Interviewer: Which surface of the target does this binder cover?

Designer: A helix near the N-terminus, a short stretch of strand and the neighbouring loops, which together present hydrophobic side chains bordered by charged ones. The target is a Bacillaceae transposase IS204/IS1001/IS1096/IS1165 zinc-finger domain-containing protein.

Interviewer: The target sequence is: MYCHYINKLLNIPEIHVNDMTFDDREDVVYFQVEPVQFVQACPCCGSPYVKRNGTPYKRQVRHLPLMEWRTILLVPSINMTCMDCDAHFVWQYDFVKPKKQYTQAFQEKLIQQGLGTTIQAMASFQSVPYATAERYYKRGLAIQSNNKHTGNVYSGCYGA

The starting design, a 66-residue minibinder, is: QRRRERRREFVFQAYDEDGRRVEIYKYEIDDEVLIVYTFRDKDTGRLIEIQIRNPKGELLERIKIQ

In silico complex, binder last:
């Protein structure tokens, strides 16, 4: 299923949605996504002549909430081989870094919320483990300390 | 390097003529405004439908959950 306006609500131009599944009992929605681009050039030699290897596994990546649901993106981990230099690499996304479980947008939200609330409240509002909330809380404090004279850095302004 | 902004605002809760619970959210994404309606069954509270409309009330997208 491809939904143009649902895709806009995710606000990630790098991907499009292929399928959507709501789990109302757990207050979560799952999106199967694919990159919009067909190819990503080799990082070693710049060649556009690359091939995808095997069947990608799907990473579960937490994104900003949709309405009141926790949003989990099923992001393909796409292995590729350059046909010109034989380099092996994995598709690099801007919206989520390798091995991360949260999109950059969600990480920024956690950092911003941590500056305005307690670790316990942040963990509850965002349905993340306390250790995760504490990590992003400390990251926000480190950013604030480095930018003491320029004020806080915030991205977006919306409720939990 | 592209800055993307998404603002979500819970607007209010209402009931339609069939008694279904309707929750309304306003999303501001860059320069576009989308109004999102969630419809829940009056008896069970289960999510039935999502409607996305523009500020003029025109239906842009409808998603039935079951």
């Amino acid at each position: 299923m491809y939904c143009h306006y649902i895709n806009k609500l995710l606000n990630i131009p790098e991907i499009h949605v292929n399928d959507m599944t709501f789990d109302d009992r757990e207050d979560v929605v799952y999106f199967q996504v694919e990159p919009v681009q067909f190819v990503q050039a080799c990082p070693c030699c710049g060649s556009p002549y690359v091939k995808r290897n095997g069947t990608p596994y799907k990473r579960q990546v937490r994104h900003l909430p949709l309405m009141e649901w926790r949003t989990i993106l099923l992001v393909p981990s796409i292995n590729m081989t350059c046909m010109d230099c034989d380099a092996h690499f994995v598709w690099q996304y801007d919206f989520v870094k390798p091995k991360k479980q949260y999109t950059q947008a969600f990480q920024e939200k956690l950092i911003q919320q941590g500056l305005g609330t307690t670790i316990q409240a942040m963990a509850s509002f965002q349905s993340v483990p306390y250790a995760t909330a504490e990590r992003y809380y400390k990251r926000g404090l480190a950013i604030q300390s480095n930018n003491k004279h320029t004020g806080n850095v915030y991205s977006g302004c919306y409720g939990a | 390097q592209r800055r993307r902004e998404r603002r979500r605002e819970f607007v209010f809760q209402a009931y339609d003529e069939d008694g279904r619970r309707v929750e309304i959210y306003k999303y501001e994404i860059d320069d576009e405004v989308l109004i999102v309606y969630t419809f829940r069954d009056k008896d069970t509270g289960r999510l039935i439908e999502i409607q996305i409309r523009n500020p003029k009330g025109e239906l842009l997208e409808r998603i039935k959950i079951q």

What kind of evidence do we have?

Designer: Every structure and binding outcome here is a computed prediction, not a measurement.

Interviewer: Round one changes the binder by R7E, I29V, I63V and I65A. Arg7 has no steady contact, while Ile29 rests on target Leu9, Ile63 on target Ile6 and Met20, and Ile65 on target Phe22. How does this alter recognition?

Designer: Predicted recognition is about the same, so the starting design remains the current lead. Val63 keeps both partners, Val29 shifts to target Lys8, Glu7 only grazes the surface and Ala65 loses contact. Gains elsewhere, including binder Ile50 against target Trp69, may offset the trimming.

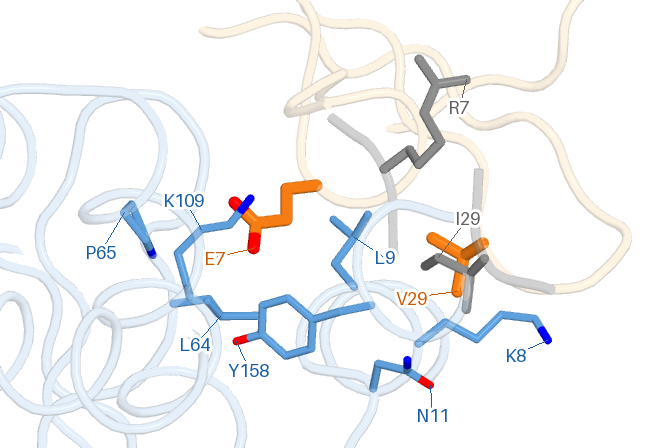
I29V and R7E near target Lys8, Leu9, Leu64 and Pro65, with old side chains gray, new ones orange and target residues blue. In every panel, a dashed line is a polar contact in that particular model; only those that persist from model to model count as bonds in the text.

Interviewer: Round two brings R8E and V11L. Binder Arg8 lies against target Met67 and hydrogen-bonds to its backbone; Val11 has no steady partner. I need a binder at least as good as the current lead. Does this clear that bar?

Designer: Yes, it is predicted to surpass it, and both changes carry forward. Glu8 keeps the backbone bond without the packing, Leu11 stays off the target, and binder Tyr27 gains target Leu66. Less crowding of positive charge in an arginine-rich stretch might help, but neither change is isolated.

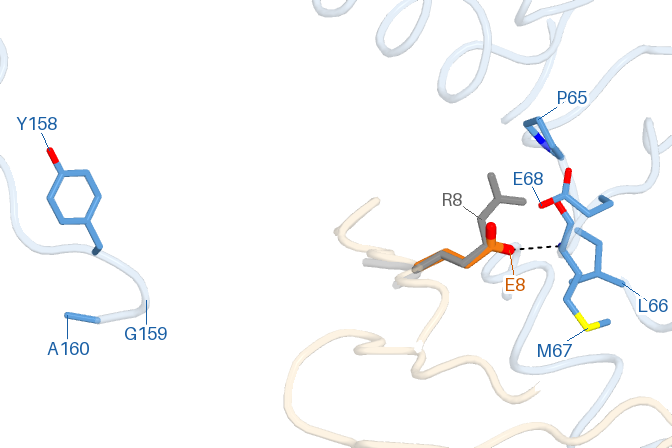
R8E beside target Pro65, Leu66, Met67 and Glu68.

Interviewer: Round three is E23N, T38K, R40Y and R46K. Binder Thr38 touches target Met67 and Trp69. Arg40 touches that tryptophan and forms a salt bridge with target Asp24, which Arg46 brushes; Glu23 has no steady contact. Would these changes mature affinity?

Designer: No, they erode predicted affinity. Lys38 keeps its packing and bonds to the target's Met67 backbone, but Tyr40, Asn23 and Lys46 hold no contacts. The lost salt bridge is a plausible cost, since tyrosine lacks the positive charge.

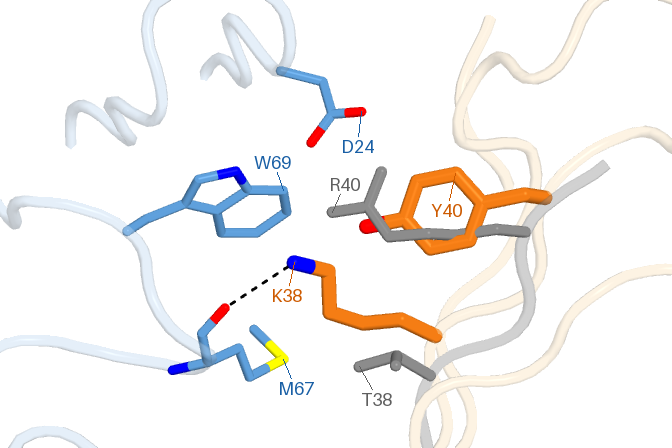
T38K and R40Y with target Asp24, Met67 and Trp69.

Interviewer: Round four combines E5P, E8L, E61W and I63L. Binder Glu5 makes a backbone bond to target Asn11, and Glu8 bonds to target Met67. Glu61 touches target Cys3 and Tyr5 and bonds to the backbone of Tyr5 and Ile6; Ile63 meets target Ile6 and Met20. What happens to recognition?

Designer: It worsens sharply in the prediction. The binder cannot be placed reliably, so there are no new contacts to read. Replacing several hydrogen-bonding residues at once may be too disruptive.

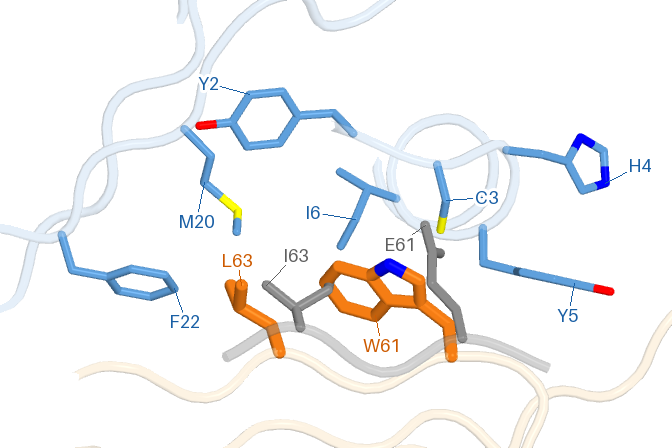
E61W and I63L near target Cys3, Tyr5, Ile6 and Met20.

Interviewer: Round five has R4Q and L34Y. Binder Arg4 skims target Asn11, and Leu34 sits against target Tyr5. Is this variant at least as good as the current lead?

Designer: Yes, it roughly matches it in predicted binding, though it doesn't replace it. Gln4 has no steady contact, and Tyr34 reaches target Tyr5 and Leu9. Binder Glu32 loses its packing against target Lys8, so gains and losses may cancel.

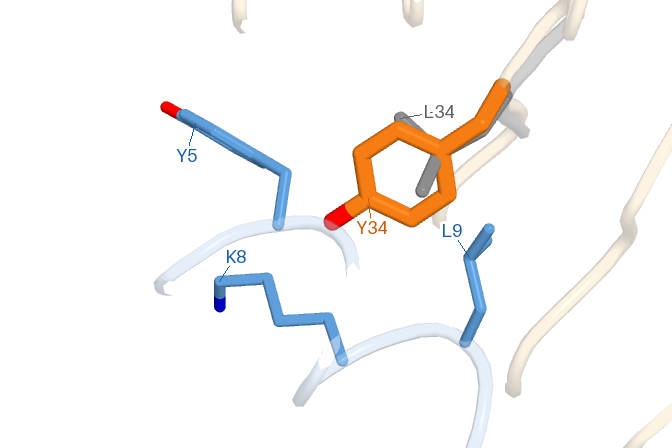
L34Y beside target Tyr5, Lys8 and Leu9.

Interviewer: Round six pairs E8R with I29Y. Binder Glu8 bonds to the target's Met67 backbone, and Ile29 nestles against target Lys8, Leu9 and Asn11. Is this pair affinity-maturing?

Designer: No, computed affinity drops steeply, and no dependable bound arrangement emerges. Restoring arginine undoes part of round two, and tyrosine may be too bulky beside the target helix. Either or both could be responsible.

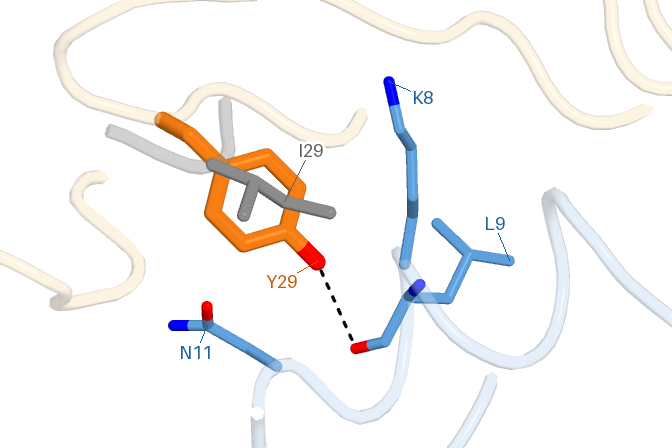
I29Y with target Lys8, Leu9 and Asn11.

Interviewer: Round seven is R2H, I50L and E61Q. Binder Arg2 has no steady partner, Ile50 touches target Phe22, and Glu61 bonds to the start of the target helix. How does recognition respond?

Designer: It is essentially unchanged in the model, and the current lead stays. His2 remains free and Leu50 keeps target Phe22. Gln61 touches target Tyr5 without the backbone bonds, which suggests those bonds are dispensable here and don't alone explain round four.

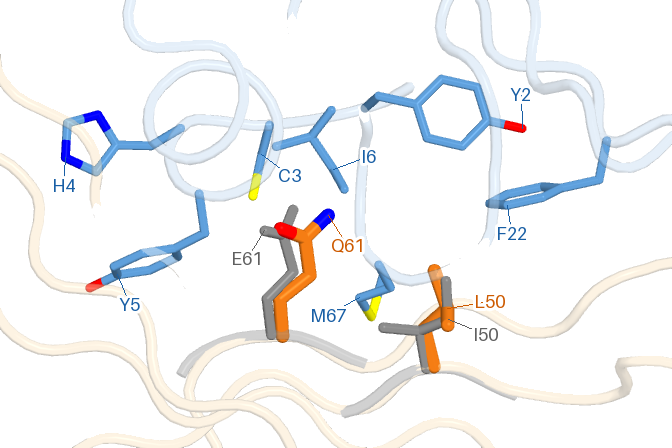
E61Q and I50L near target Tyr5, Ile6 and Phe22.

Interviewer: Round eight makes R3D, E32D, L34W and L47T. Binder Arg3 is free, Glu32 forms a salt bridge with target Lys8, and Leu34 touches target Tyr5. Leu47 lies against target Phe22 and Trp69, its backbone bonding to target Asp24. Does this clear the bar?

Designer: No, it is predicted to fall short. Asp3 and Asp32 make no steady contact, while Trp34 spreads over target Tyr5, Lys8 and Leu9. Thr47 keeps target Trp69 and bonds to Glu68, but loses Phe22 and Asp24. The shorter side chains at 32 and 47 may simply lack reach.

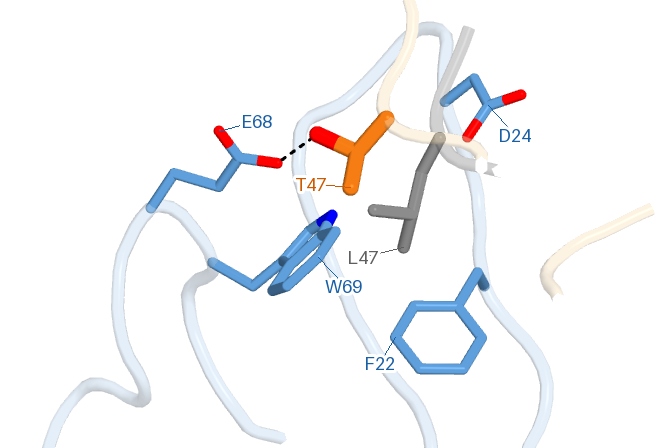
L47T among target Phe22, Asp24, Glu68 and Trp69.

Interviewer: Round nine takes T38K and R40Y with K64R. Binder Thr38 touches target Met67 and Trp69, Arg40 engages target Asp24 and Trp69, and Lys64 is off the interface. Does affinity mature?

Designer: No, modelled affinity erodes. Lys38 bonds to the target's Met67 backbone but leaves Trp69, and neither Tyr40 nor Arg64 holds a contact. Binder Arg46 takes over the bridge to target Asp24, apparently without making up the loss.

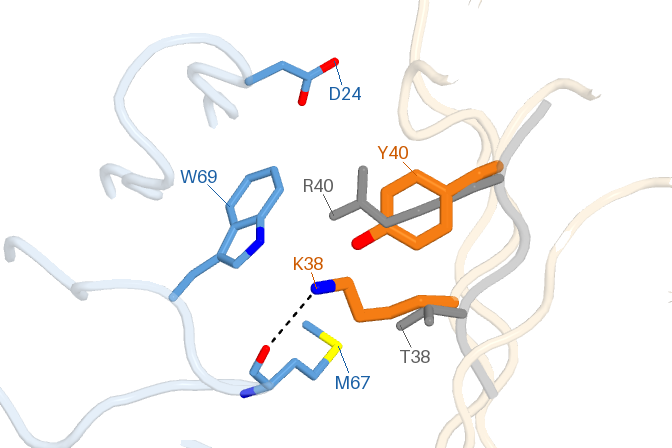
T38K and R40Y beside target Asp24, Met67 and Trp69.

Interviewer: Round ten joins I29Y and I50L. Binder Ile29 touches target Lys8, Leu9 and Asn11, and Ile50 touches target Phe22. How is recognition affected?

Designer: Predicted recognition worsens. Leu50 keeps its partner, while Tyr29 contacts only target Lys8, bonding to its backbone. Since I50L is tolerated in round seven, a poorly fitting tyrosine is the likelier cause. The steeper fall in round six hints that binder Glu8 matters too.

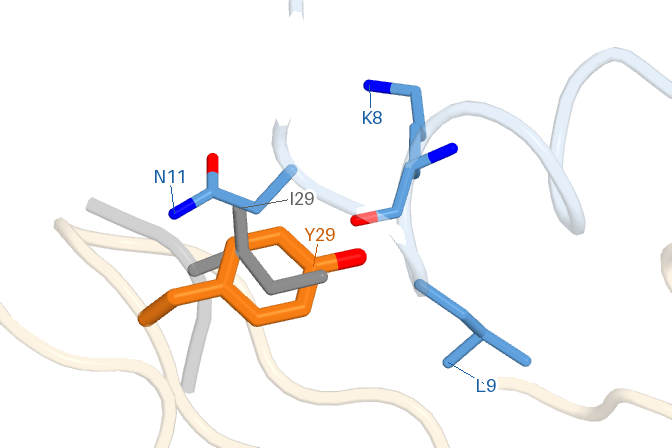
I29Y near target Lys8, Leu9 and Asn11.

Interviewer: Round eleven is R2K and L47W. Binder Arg2 is free; Leu47 touches target Phe22 and Trp69 and makes its backbone bond to Asp24. Does the variant measure up to the current lead?

Designer: No, its predicted binding falls short. Lys2 stays free. Trp47 contacts target Phe22, Met67 and Trp69 but loses the backbone bond, so the large ring may displace the binder's loop.

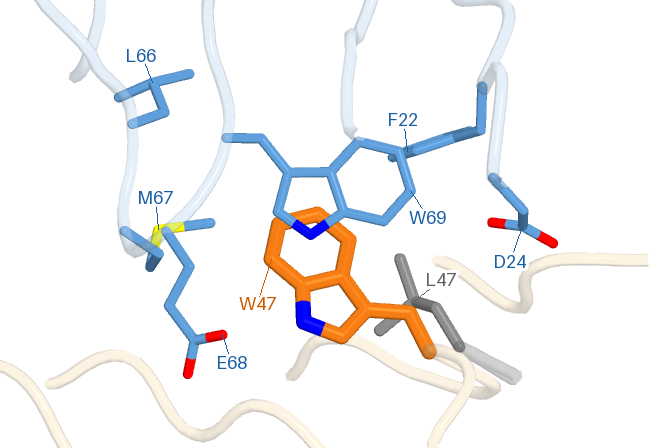
L47W with target Phe22, Asp24, Met67 and Trp69.

Interviewer: Round twelve has L47I and I65L. Both old residues touch target Phe22, and binder Leu47 also engages target Trp69 and Asp24. Would these count as affinity-maturing?

Designer: No, they lower expected affinity. Ile47 and Leu65 keep the hydrophobic partners, but the backbone bond to target Asp24 disappears, as does binder Tyr27's packing against target Met67. Isoleucine branches close to the backbone and may strain the loop, although I65L could contribute.

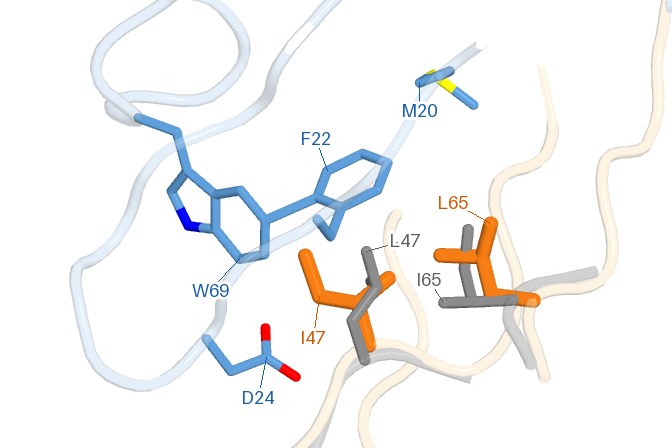
L47I and I65L near target Met20, Phe22, Asp24 and Trp69.

Interviewer: Round thirteen makes Y27L and V36L. Both old residues touch target Leu9 and Met67; binder Tyr27 also meets target Leu66 and bonds to the Met67 backbone. How does this alter recognition?

Designer: Modelled recognition becomes far worse, with no trustworthy placement of the binder. Removing a ring while enlarging its neighbour may spoil the fit at the centre of the hydrophobic patch.

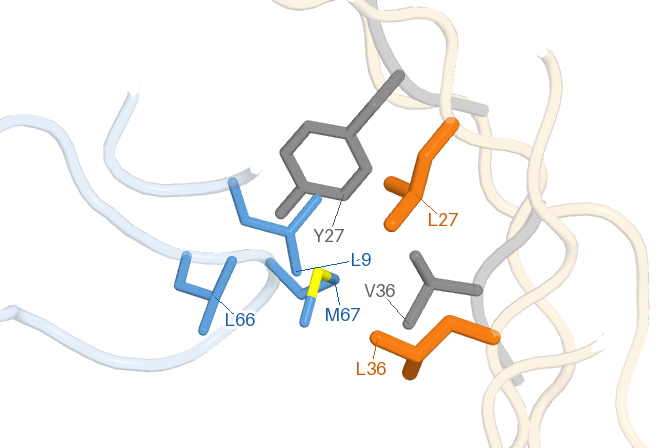
Y27L and V36L beside target Leu9, Leu66 and Met67.

Interviewer: Round fourteen brings D30N, R46K and L47F. Binder Asp30 grazes target Asn11, and Arg46 grazes target Asp24. Leu47 engages target Phe22, Trp69 and Asp24 as before. Does this one clear the bar?

Designer: Yes, it surpasses it in the prediction and becomes the current lead, with all three changes. Phe47 touches both aromatic residues and keeps the backbone bond. Asn30 still only grazes, and Lys46 is free. Binder Ile50 gains target Met67, and Thr38 bonds to target Glu68. Phenylalanine plausibly adds aromatic packing without disturbing the loop, though its share isn't isolated.

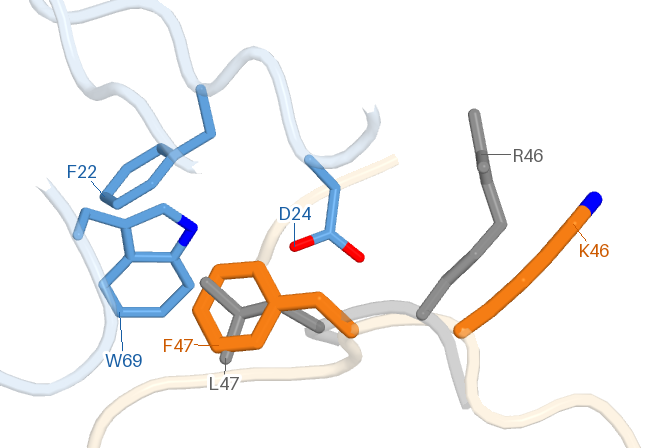
L47F and R46K with target Phe22, Asp24 and Trp69.

Interviewer: Round fifteen is E5T, D18N and T38K. Binder Glu5 now just brushes target Asn11, and Asp18 is free. Thr38 touches target Met67 and Trp69 and bonds to Glu68. Is affinity matured?

Designer: No, computed affinity declines. Thr5 makes a backbone bond to target Asn11, and Asn18 stays free. Lys38 bonds to the target's Met67 backbone instead of Glu68, and binder Arg40 loses a salt bridge to that glutamate. Every variant with T38K fares worse, suggesting lysine fits poorly, though it never appears alone.

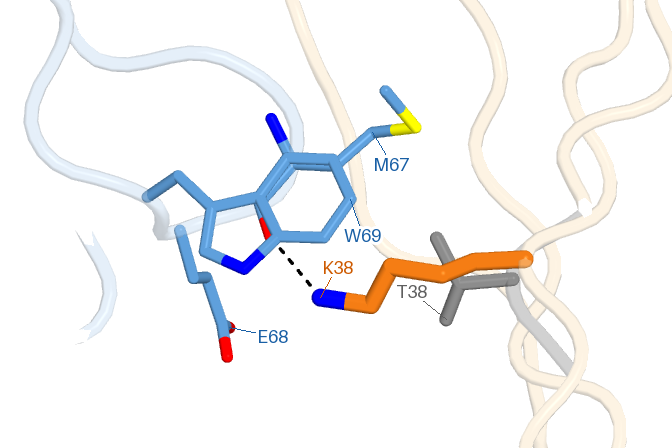
T38K beside target Met67, Glu68 and Trp69.

Interviewer: Round sixteen combines E5T, E23N, Y27F and K64R. Binder Glu5 brushes target Asn11, Glu23 sits close to the like-charged target Glu68, and Lys64 is free. Tyr27 covers target Leu9, Leu66 and Met67, bonding to the Met67 backbone. What happens to recognition?

Designer: Predicted recognition improves, and all four changes carry forward. Asn23 hydrogen-bonds to target Glu68, as does binder Tyr25. Phe27 keeps the packing without the bond, Thr5 makes a backbone bond to target Asn11, and Arg64 stays free. Relief of charge repulsion is a likely contributor, although E23N doesn't rescue round three's combination.

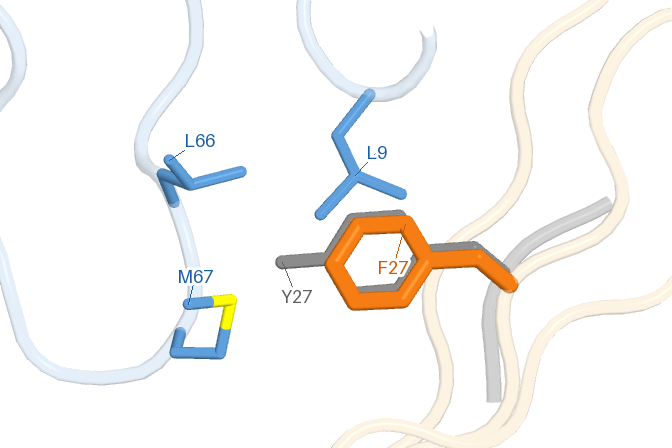
Y27F with target Leu9, Leu66 and Met67.

Interviewer: Round seventeen makes R4K, F27L, L60F and E61M. Binder Arg4 touches target Pro13, Phe27 covers target Leu9, Leu66 and Met67, and Leu60 meets target Tyr5. Glu61 touches target Cys3 and Tyr5 and bonds to the helix backbone. Is this at least as good as the current lead?

Designer: No, predicted binding falls far short. Leu27 retains only target Met67, Met61 touches only target Ile6, Phe60 stays on target Tyr5, and Lys4 skims target Asn11. Both variants with Leu27 fare much worse, which points to the missing ring, though the other changes may add to the loss.

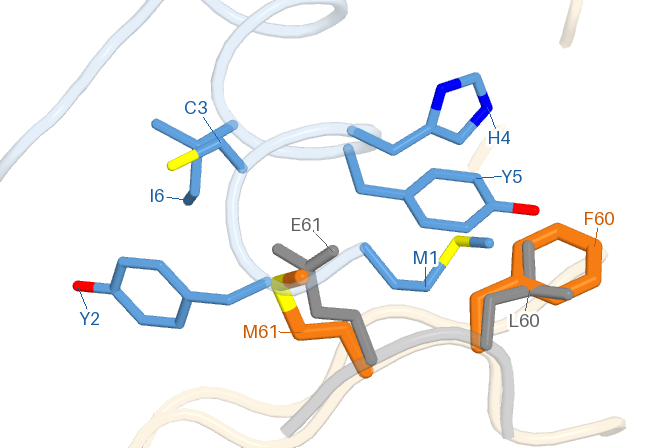
E61M and L60F near target Cys3, His4, Tyr5 and Ile6.

Interviewer: Which design is best overall?

Designer: The one from round sixteen, carrying E5T, R8E, V11L, E23N, Y27F, D30N, R46K, L47F and K64R. It is predicted to bind far better than the start, with a confidently modelled interface.

Its sequence is: QRRRTRREEFLFQAYDEDGRRVNIYKFEINDEVLIVYTFRDKDTGKFIEIQIRNPKGELLERIRIQ

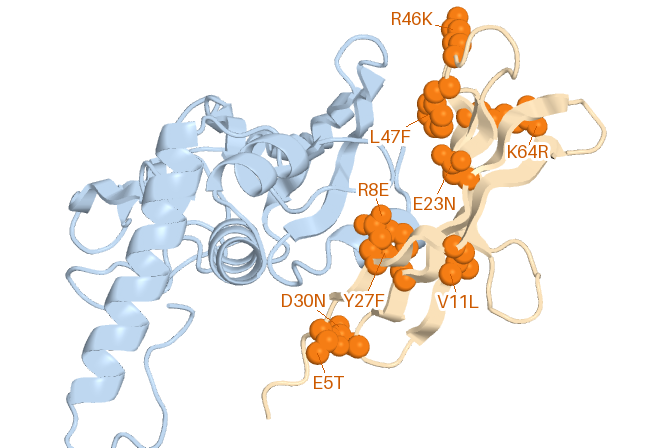
The whole final complex, with the target pale blue, the binder pale orange and side chains that differ from the start as orange spheres.

Interviewer: So what does this target want from a binder?

Designer: The predictions favor a hydrophobic sheet face with two aromatic anchors: a ring at binder position 27 over target Leu9, Leu66 and Met67, and phenylalanine at loop position 47 against target Phe22 and Trp69, its backbone still bonded to Asp24. Binder Leu34, Val36, Ile50, Ile52, Leu60 and Ile63 fill out that face.

Around it, they favor complementary polar groups. Binder Asn23, Tyr25 and Thr38 bond to target Glu68, Arg40 pairs with target Asp24 and Glu68, and Glu32 pairs with target Lys8. Binder Arg6, Glu8 and Glu61 bond to the target's backbone, though glutamine appears tolerated at 61.

They disfavor designs with leucine at 27, tyrosine at 29, lysine at 38 with or without tyrosine at 40, or threonine, isoleucine or tryptophan at 47. Because the changes come in groups, each preference is an inference, best supported where the pattern recurs.